Q: The target is a bacterial DsrE family protein, with the sequence MCANAELPPFRLSRVPKILVHMTSGPESPTRAALGFLVAKAAVEEGHEVVLFLAGDSVQLLRDSVLDSLVGLGTGSLRESYDAVVASGARIYASGMSSKARGLGEEDLDDKPVELAMPNKLVQLALESDRVLTY

The starting minibinder is MTLDEEMFQIIDELEQSPSFKELKKDKKKSAQLVLLLKFLRKAVTNNAPAAIYAQLERGIKHMLKKHKGDPELYNFIQRLEEVNKKIEAAQ

Backbone model:
């Protein structure tokens, strides 16, 4: 019986890191809702998840859109968004896209969303194991 | 005490606290926190990497941000941060 070369294993583990890059907004409700739904599914499987909203998808952060948008076969956007937020997944939104569309403090202060520039999206893509775009 | 045991202990203490019981009176708002605590326990059981603990810490701090003045909830957040720093250092 080997007495002890059997030190406890060091805690090293890795899970997939997934970037969900979103570009679809309320003009494409099923695609927009799918982005948050897929992010929710990835968190539920135990993956590290980060989201980056660019272009029209920043509009999803308005409460009027969050509360009303339903894609075909996706359930409500609000439900998936709330699950993603509750999971602690990082959510970035393009500062340029947000400014261009008039998202302000009213829309963002109550949301755990960080404004970022395109270089952050590139960095996140390079750090992730997979990138999914909606 | 191992870090896993410490994590379970701080979760158990929170769930037994008067502050948490008061939060649970609003089932709609507390459901997300309850789910996060379930995920945190699962992360411990599954030997998850530090990045998952950091992800869950962010969610928990977000859910509790309007309770900054509650000493029991604040203490839980501080202890969670301390354990997570130790987990990160051990990785």

Every structure and binding effect discussed here is computed, and none is measured.

How would you categorise the binder edit G59H: affinity-enhancing, affinity-reducing or affinity-neutral?

A: Strongly affinity-enhancing, by prediction. Gly59, in the binder's fourth helix, hardly reaches the target. Histidine packs against target Val85 and Ala86 and hydrogen-bonds to the Val85 backbone, probably filling space that glycine leaves empty. The pose also shifts: binder Gln32 gains a hydrogen bond to target Asp82 and binder Phe39 meets target Val43, while binder Leu36 loses its packing on target Ala86 and Ser87. This becomes the best design so far.

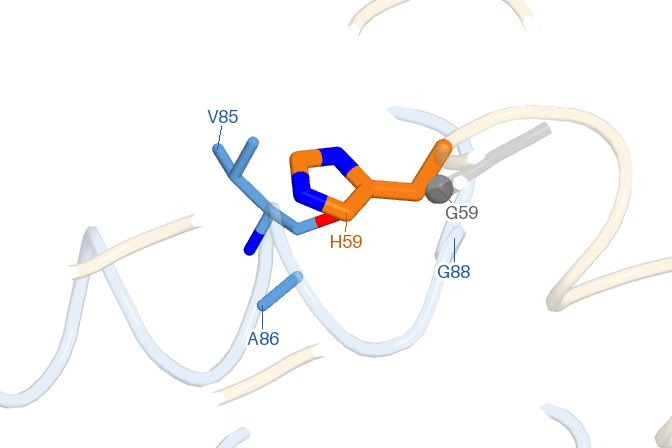
G59H beside target Val85, Ala86 and Gly88, with the old side chain gray, the new one orange and target residues blue. These views use one predicted model apiece and draw its polar contacts as dashes; only those that persist from model to model count as bonds in the text.

Q: Is binding gained or reduced with A51N and L56T?

A: Predicted binding is greatly reduced, and neither edit is kept. Both lie in the fourth helix, where Ala51 only grazes target Glu48 and Leu56 rests on target Ser87. The variant has no reliable pose, so its contacts cannot be read. Shortening Leu56 may cost packing, but either edit could be responsible.

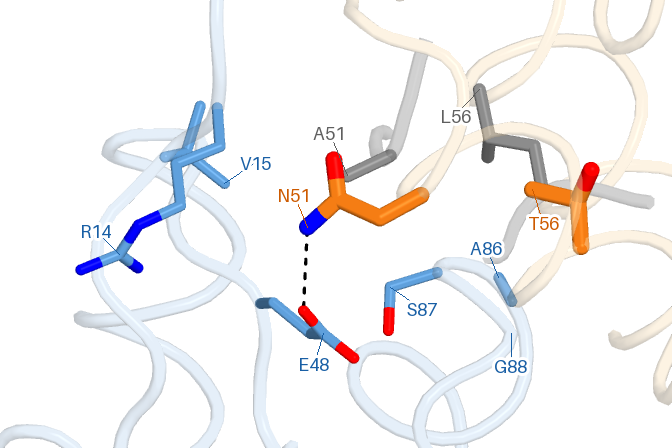
A51N and L56T with target Val15, Glu48 and Ser87.

Q: If you tried L35A with R58H, what would you anticipate?

A: A steep predicted decline. Leu35, in the third helix, covers target Asp82, Ala83 and Ala86. Arg58, in the fourth, hydrogen-bonds to the target's Gly88 backbone and lies against its Arg90 despite their like charges. Both replacements are shorter and may fall short of these partners; no convincing complex emerges.

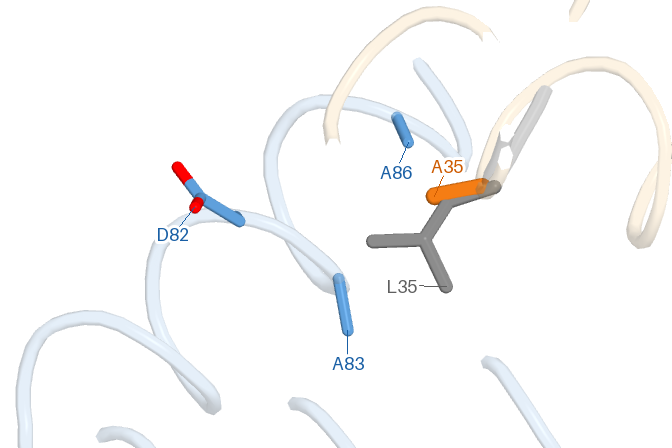
L35A, overlaid on the earlier pose, with target Asp82, Ala83 and Ala86.

Q: With F39V and H59M, does the binder hold more tightly or more loosely than the best design so far?

A: Much more loosely, in the model, with no dependable placement. Phe39 spreads from the third helix across target Val43, Glu44, Ala83, Ala86 and Ser87, a patch valine is probably too small to cover. Methionine also lacks the hydrogen-bond donor that His59 offers the target backbone. The two effects cannot be separated.

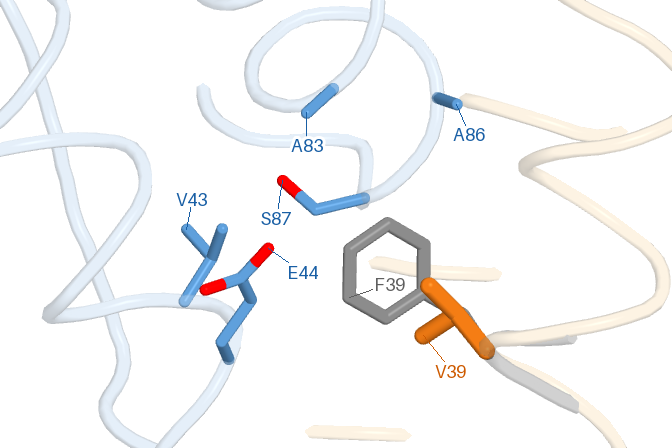
F39V, overlaid on the earlier pose, with target Val43, Glu44, Ala83, Ala86 and Ser87.

Q: What do K42T and R58L do to affinity?

A: They lower predicted affinity sharply and leave the pose uncertain. Lys42, in the third helix, hydrogen-bonds to the backbone of target Glu44, as Arg58 does to Gly88. Threonine has little reach, and leucine's side chain cannot hydrogen-bond, so both links may be lost.

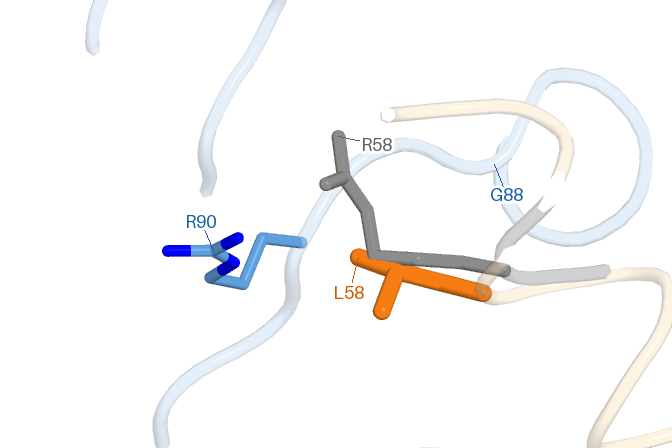
R58L with target Gly88 and Arg90.

Q: Does the variant with K42L and Q55E still hold onto the target as well as before?

A: No, it is expected to hold far less well, and no trustworthy pose remains. Gln55, in the fourth helix, nestles against target Glu48, Gly88 and Ala89 and hydrogen-bonds to the Val49 backbone. Glutamate keeps the shape but loses the amide donor and brings negative charge near Glu48. That could explain it, though Lys42 loses its donor too.

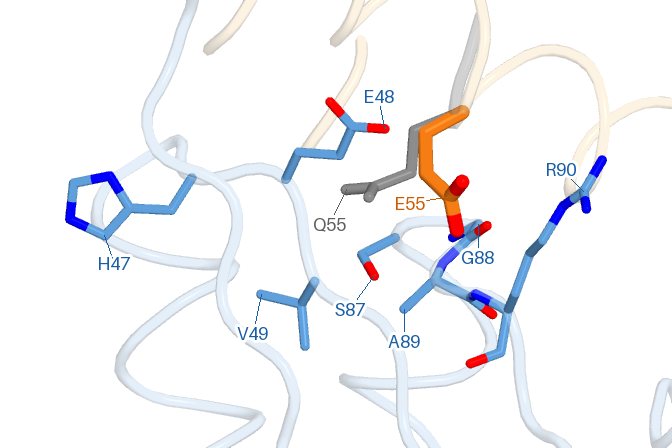
Q55E, overlaid on the earlier pose, with target Glu48, Val49, Gly88 and Ala89.

Q: Which category fits L35F with L56I?

A: Strongly affinity-reducing, as computed. Both edits stay hydrophobic but change shape: a ring replaces Leu35 over target Asp82, Ala83 and Ala86, and Leu56, beside target Ser87, becomes branched nearer its backbone. With no credible pose, the contacts do not explain the loss.

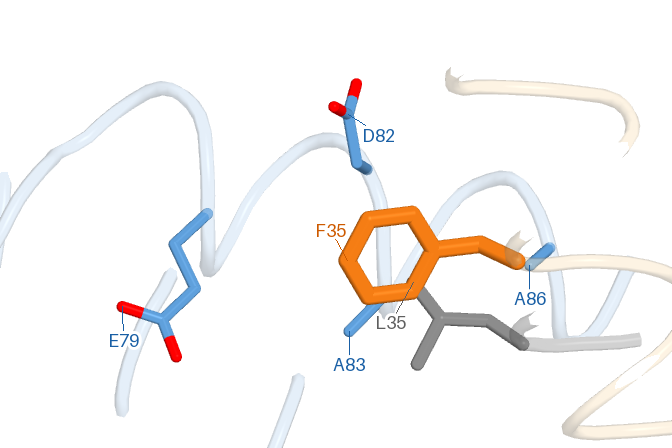
L35F with target Glu79, Asp82, Ala83 and Ala86.

Q: Do Q55T and R58T bring a gain or a reduction?

A: A large predicted reduction, without a settled pose. Gln55 and Arg58 reach the target backbone at Val49 and Gly88, respectively. Threonine is polar, but probably too short to make either hydrogen bond, and it is less at home in a helix.

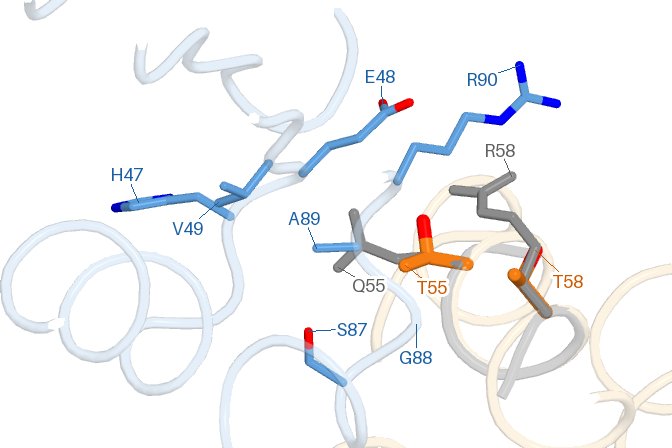
Q55T and R58T, overlaid on the earlier pose, with target Glu48, Val49, Gly88 and Arg90.

Q: What would you expect from F39N with H62Y?

A: A marked decline in modelled binding, with no clear docking position. Asparagine replaces the broad Phe39 ring with a small amide, plausibly uncovering the patch around target Val43 and Ala86. His62, in the fourth helix, touches target Pro112, and tyrosine's effect there cannot be judged separately.

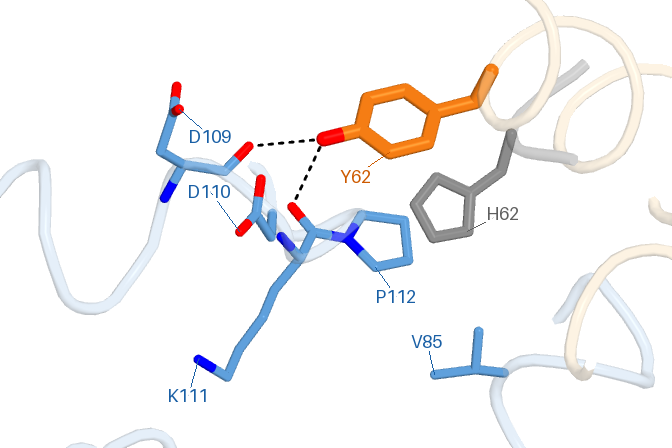
H62Y with target Val85, Asp110, Lys111 and Pro112.

Q: Is binding tighter or looser with L36D and Q55V?

A: Far looser, the prediction says, and the pose is unreliable. Valine cannot reproduce the hydrogen bond from Gln55 to target Val49. Leu36, in the third helix, now only brushes target Ala86, but a charged aspartate there might disturb the binder's own packing.

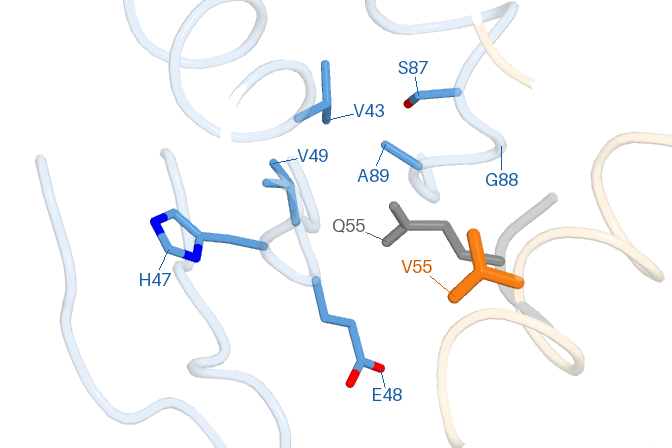
Q55V, overlaid on the earlier pose, with target Glu48, Val49, Gly88 and Ala89.

Q: How do H62F and K85E affect affinity?

A: They raise predicted affinity. Where His62 touches only target Pro112, phenylalanine lies along Asp110, Lys111 and Pro112, and its larger nonpolar face may suit that loop better. Binder position 85, in the fifth helix, makes no lasting target contact as lysine or glutamate. The contacts point to Phe62, but the edits are not isolated. Both carry forward in what is now the best design so far.

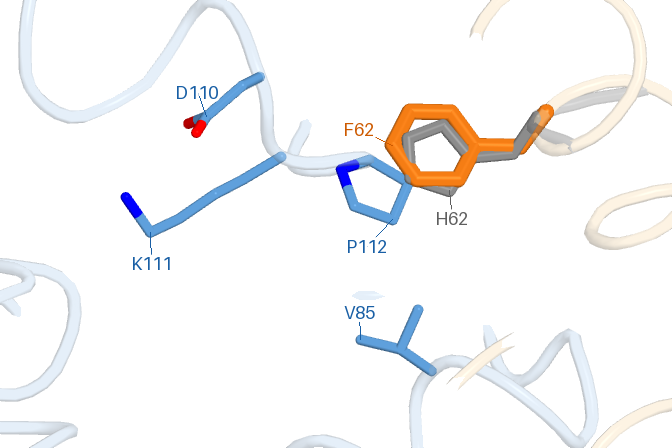
H62F with target Val85, Asp110, Lys111 and Pro112.

Q: Does the binder hold on as well with L35D and Q55E?

A: No, its predicted hold is much weaker, with no believable pose. Aspartate gives up the packing of Leu35 and puts an acid near target Asp82, while glutamate at 55 puts another near target Glu48. Repulsion at either site is plausible.

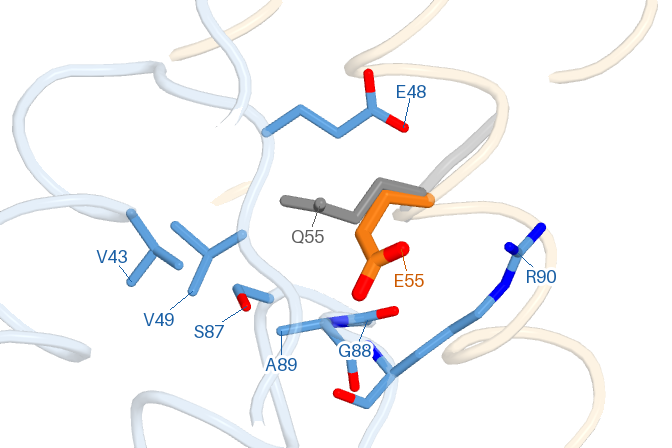
Q55E, overlaid on the earlier pose, with target Glu48, Val49, Gly88 and Ala89.

Q: How would you classify K28R with I52R?

A: As strongly affinity-reducing in the prediction, which cannot place the binder with confidence. Lys28, in the third helix, just skims target Asp67, and arginine preserves its charge. Ile52, in the fourth, sits against target Val15 and His47. A long, charged side chain in that nonpolar contact is the likelier problem, though this is an inference.

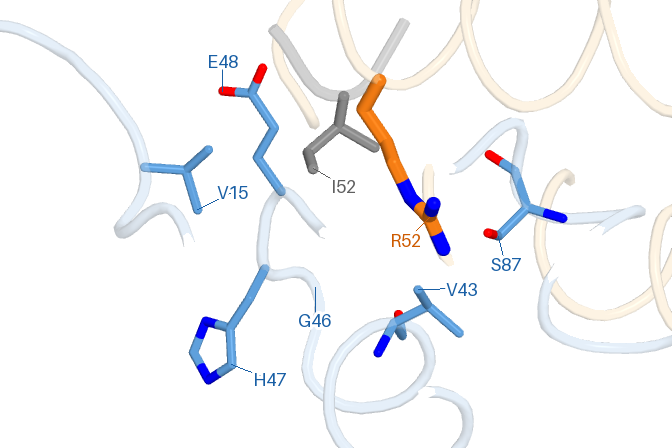
I52R, overlaid on the earlier pose, with target Val15, Gly46 and His47.

Q: Is binding gained or reduced with L35Y alone?

A: Neither; predicted binding is about the same. Tyrosine keeps leucine's contacts with target Asp82, Ala83 and Ala86, adds Lys40 and hydrogen-bonds to Glu79. Binder Ala31 also meets target Asp82, and binder Lys38 forms a salt bridge with target Glu44. The extra contacts bring no clear benefit, perhaps because exposed polar groups already pair well with water, and the edit is not adopted here. A ring evidently fits, which casts some suspicion on L56I in the earlier design with L35F.

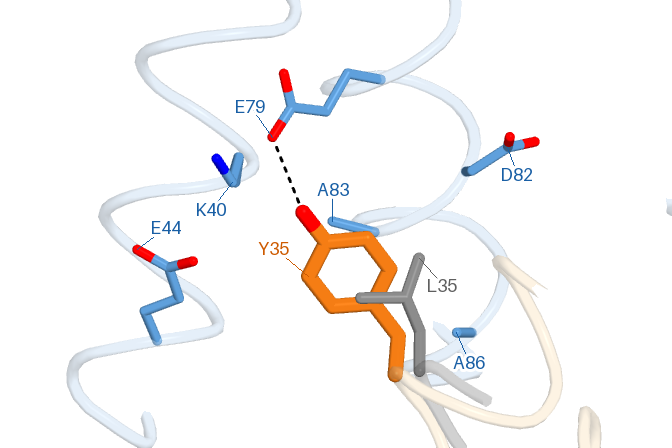
L35Y with target Lys40, Glu44, Glu79, Asp82, Ala83 and Ala86.

Q: What would you anticipate from F39Y with K42P?

A: Essentially no change in computed binding, so the best design so far stands. Tyr39 keeps packing on target Glu44, Ala86 and Ser87, trades Val43 for Ala83 and hydrogen-bonds to Glu44. Pro42 loses the lysine's bond to the Glu44 backbone, while binder Phe62 picks up target Val85. Gains and losses may cancel, but the Lys42 bond appears dispensable in this setting.

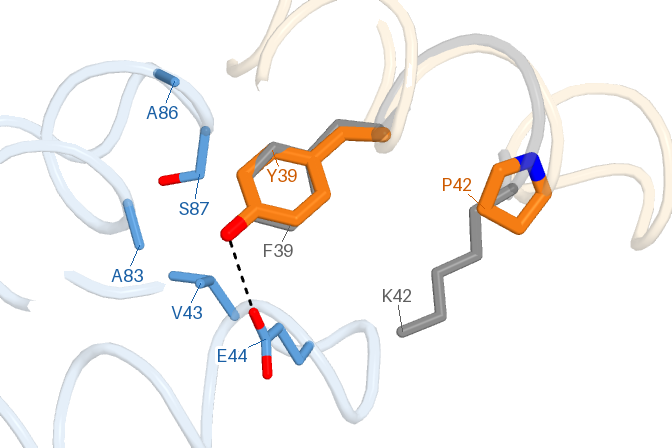
F39Y and K42P with target Val43, Glu44, Ala83, Ala86 and Ser87.

Q: Does L35Y with H59N bind more tightly or more loosely?

A: More tightly, by prediction, making this the best design so far, with both edits kept. Tyr35 and its neighbours gain the same contacts as before. Asn59 preserves histidine's hydrogen bond to the target's Val85 backbone and its contact with Ala86, but no longer packs on Val85, which binder Phe62 now touches. Since L35Y alone is neutral, the gain seems to need H59N, by itself or in combination. The smaller donor may let the helix settle more comfortably.

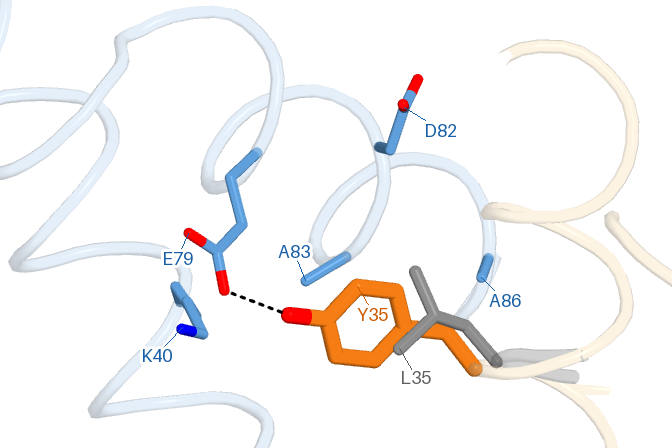
L35Y with target Lys40, Glu79, Asp82, Ala83 and Ala86.

Q: What do R58I and F62W do to affinity?

A: They cut predicted affinity severely, leaving no firm pose. Isoleucine cannot supply the hydrogen bond from Arg58 to target Gly88. Tryptophan may also be too bulky where Phe62 fits against target Val85, Asp110, Lys111 and Pro112.

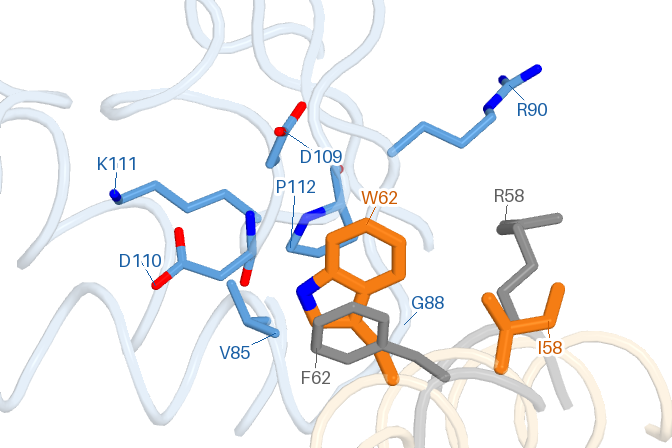
R58I and F62W, overlaid on the earlier pose, with target Val85, Gly88, Arg90 and Pro112.

Q: Does the variant with Q32Y and R58E hold on as well as before?

A: No, it is modelled as holding far less well, and its placement is doubtful. Gln32, in the third helix, hydrogen-bonds to target Asp82 and packs against Asp82 and Val85, where a ring may not fit. Glutamate at 58 might seem a natural partner for target Arg90, but it cannot donate a hydrogen bond to Gly88. Any charge benefit fails to rescue this pair.

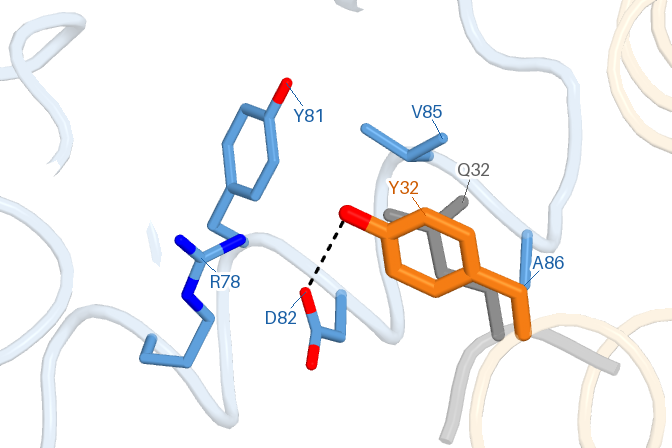
Q32Y with target Arg78, Tyr81, Asp82, Val85 and Ala86.

Q: Which category fits L36W?

A: Strongly affinity-reducing, as predicted, with no convincing complex. Leu36 scarcely contacts target Ala86, so lost contacts hardly explain it. Tryptophan may crowd the interface or disrupt the binder's own helices.

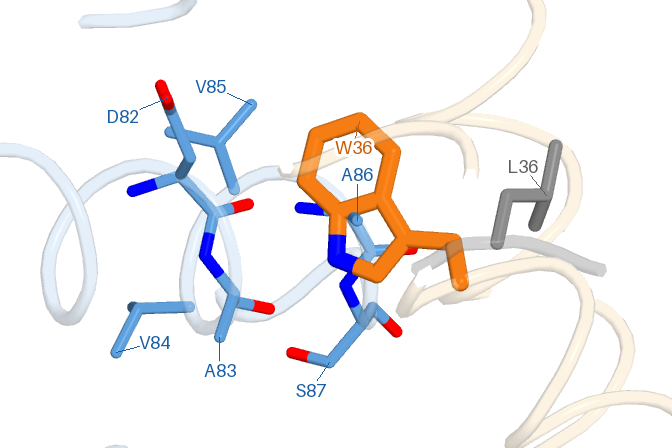
L36W, overlaid on the earlier pose, with target Ala83, Val85, Ala86 and Ser87.

Q: Which design is best overall?

A: The one carrying L35Y, G59N, H62F and K85E relative to the start. It is predicted to bind far better than the starting design, with a confidently modelled interface.

Its sequence is MTLDEEMFQIIDELEQSPSFKELKKDKKKSAQLVYLLKFLRKAVTNNAPAAIYAQLERNIKFMLKKHKGDPELYNFIQRLEEVNEKIEAAQ

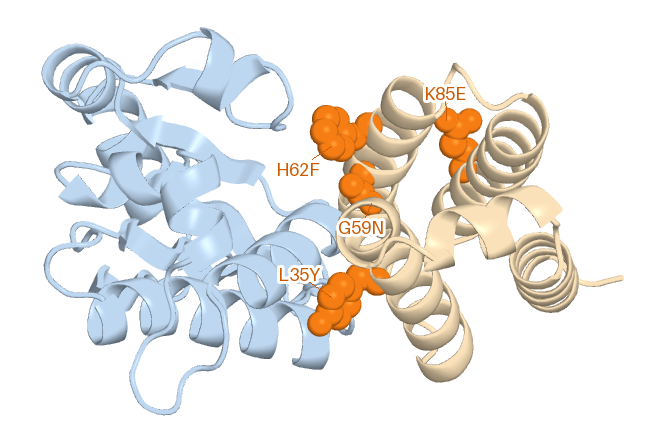
The final complex, with the target pale blue, the binder pale orange and side chains that differ from the start as orange spheres.

Q: What does this target want from a binder?

A: The predictions favor two helices covering the target's stretch from Asp82 to Gly88, with hydrogen bonds to exposed backbone. The clearest case is binder position 59, where histidine or asparagine reaches target Val85. Gln55 and Arg58 bond to target Val49 and Gly88, and every design replacing either fares much worse, though always alongside a second edit.

Around these, the predictions favor leucine or tyrosine at binder position 35, an aromatic ring at 39, and phenylalanine at 62 against the target's Pro112 loop. Binder Gln32, Ile52 and Leu56 seem best retained, while Lys42 appears more negotiable.

The things to avoid, with the caution that paired edits share the blame, are small side chains at 35 and 39, acids facing target Asp82 or Glu48, and charge at 52. Tryptophan at 36 is strongly disfavored on its own, even though that position hardly meets the target.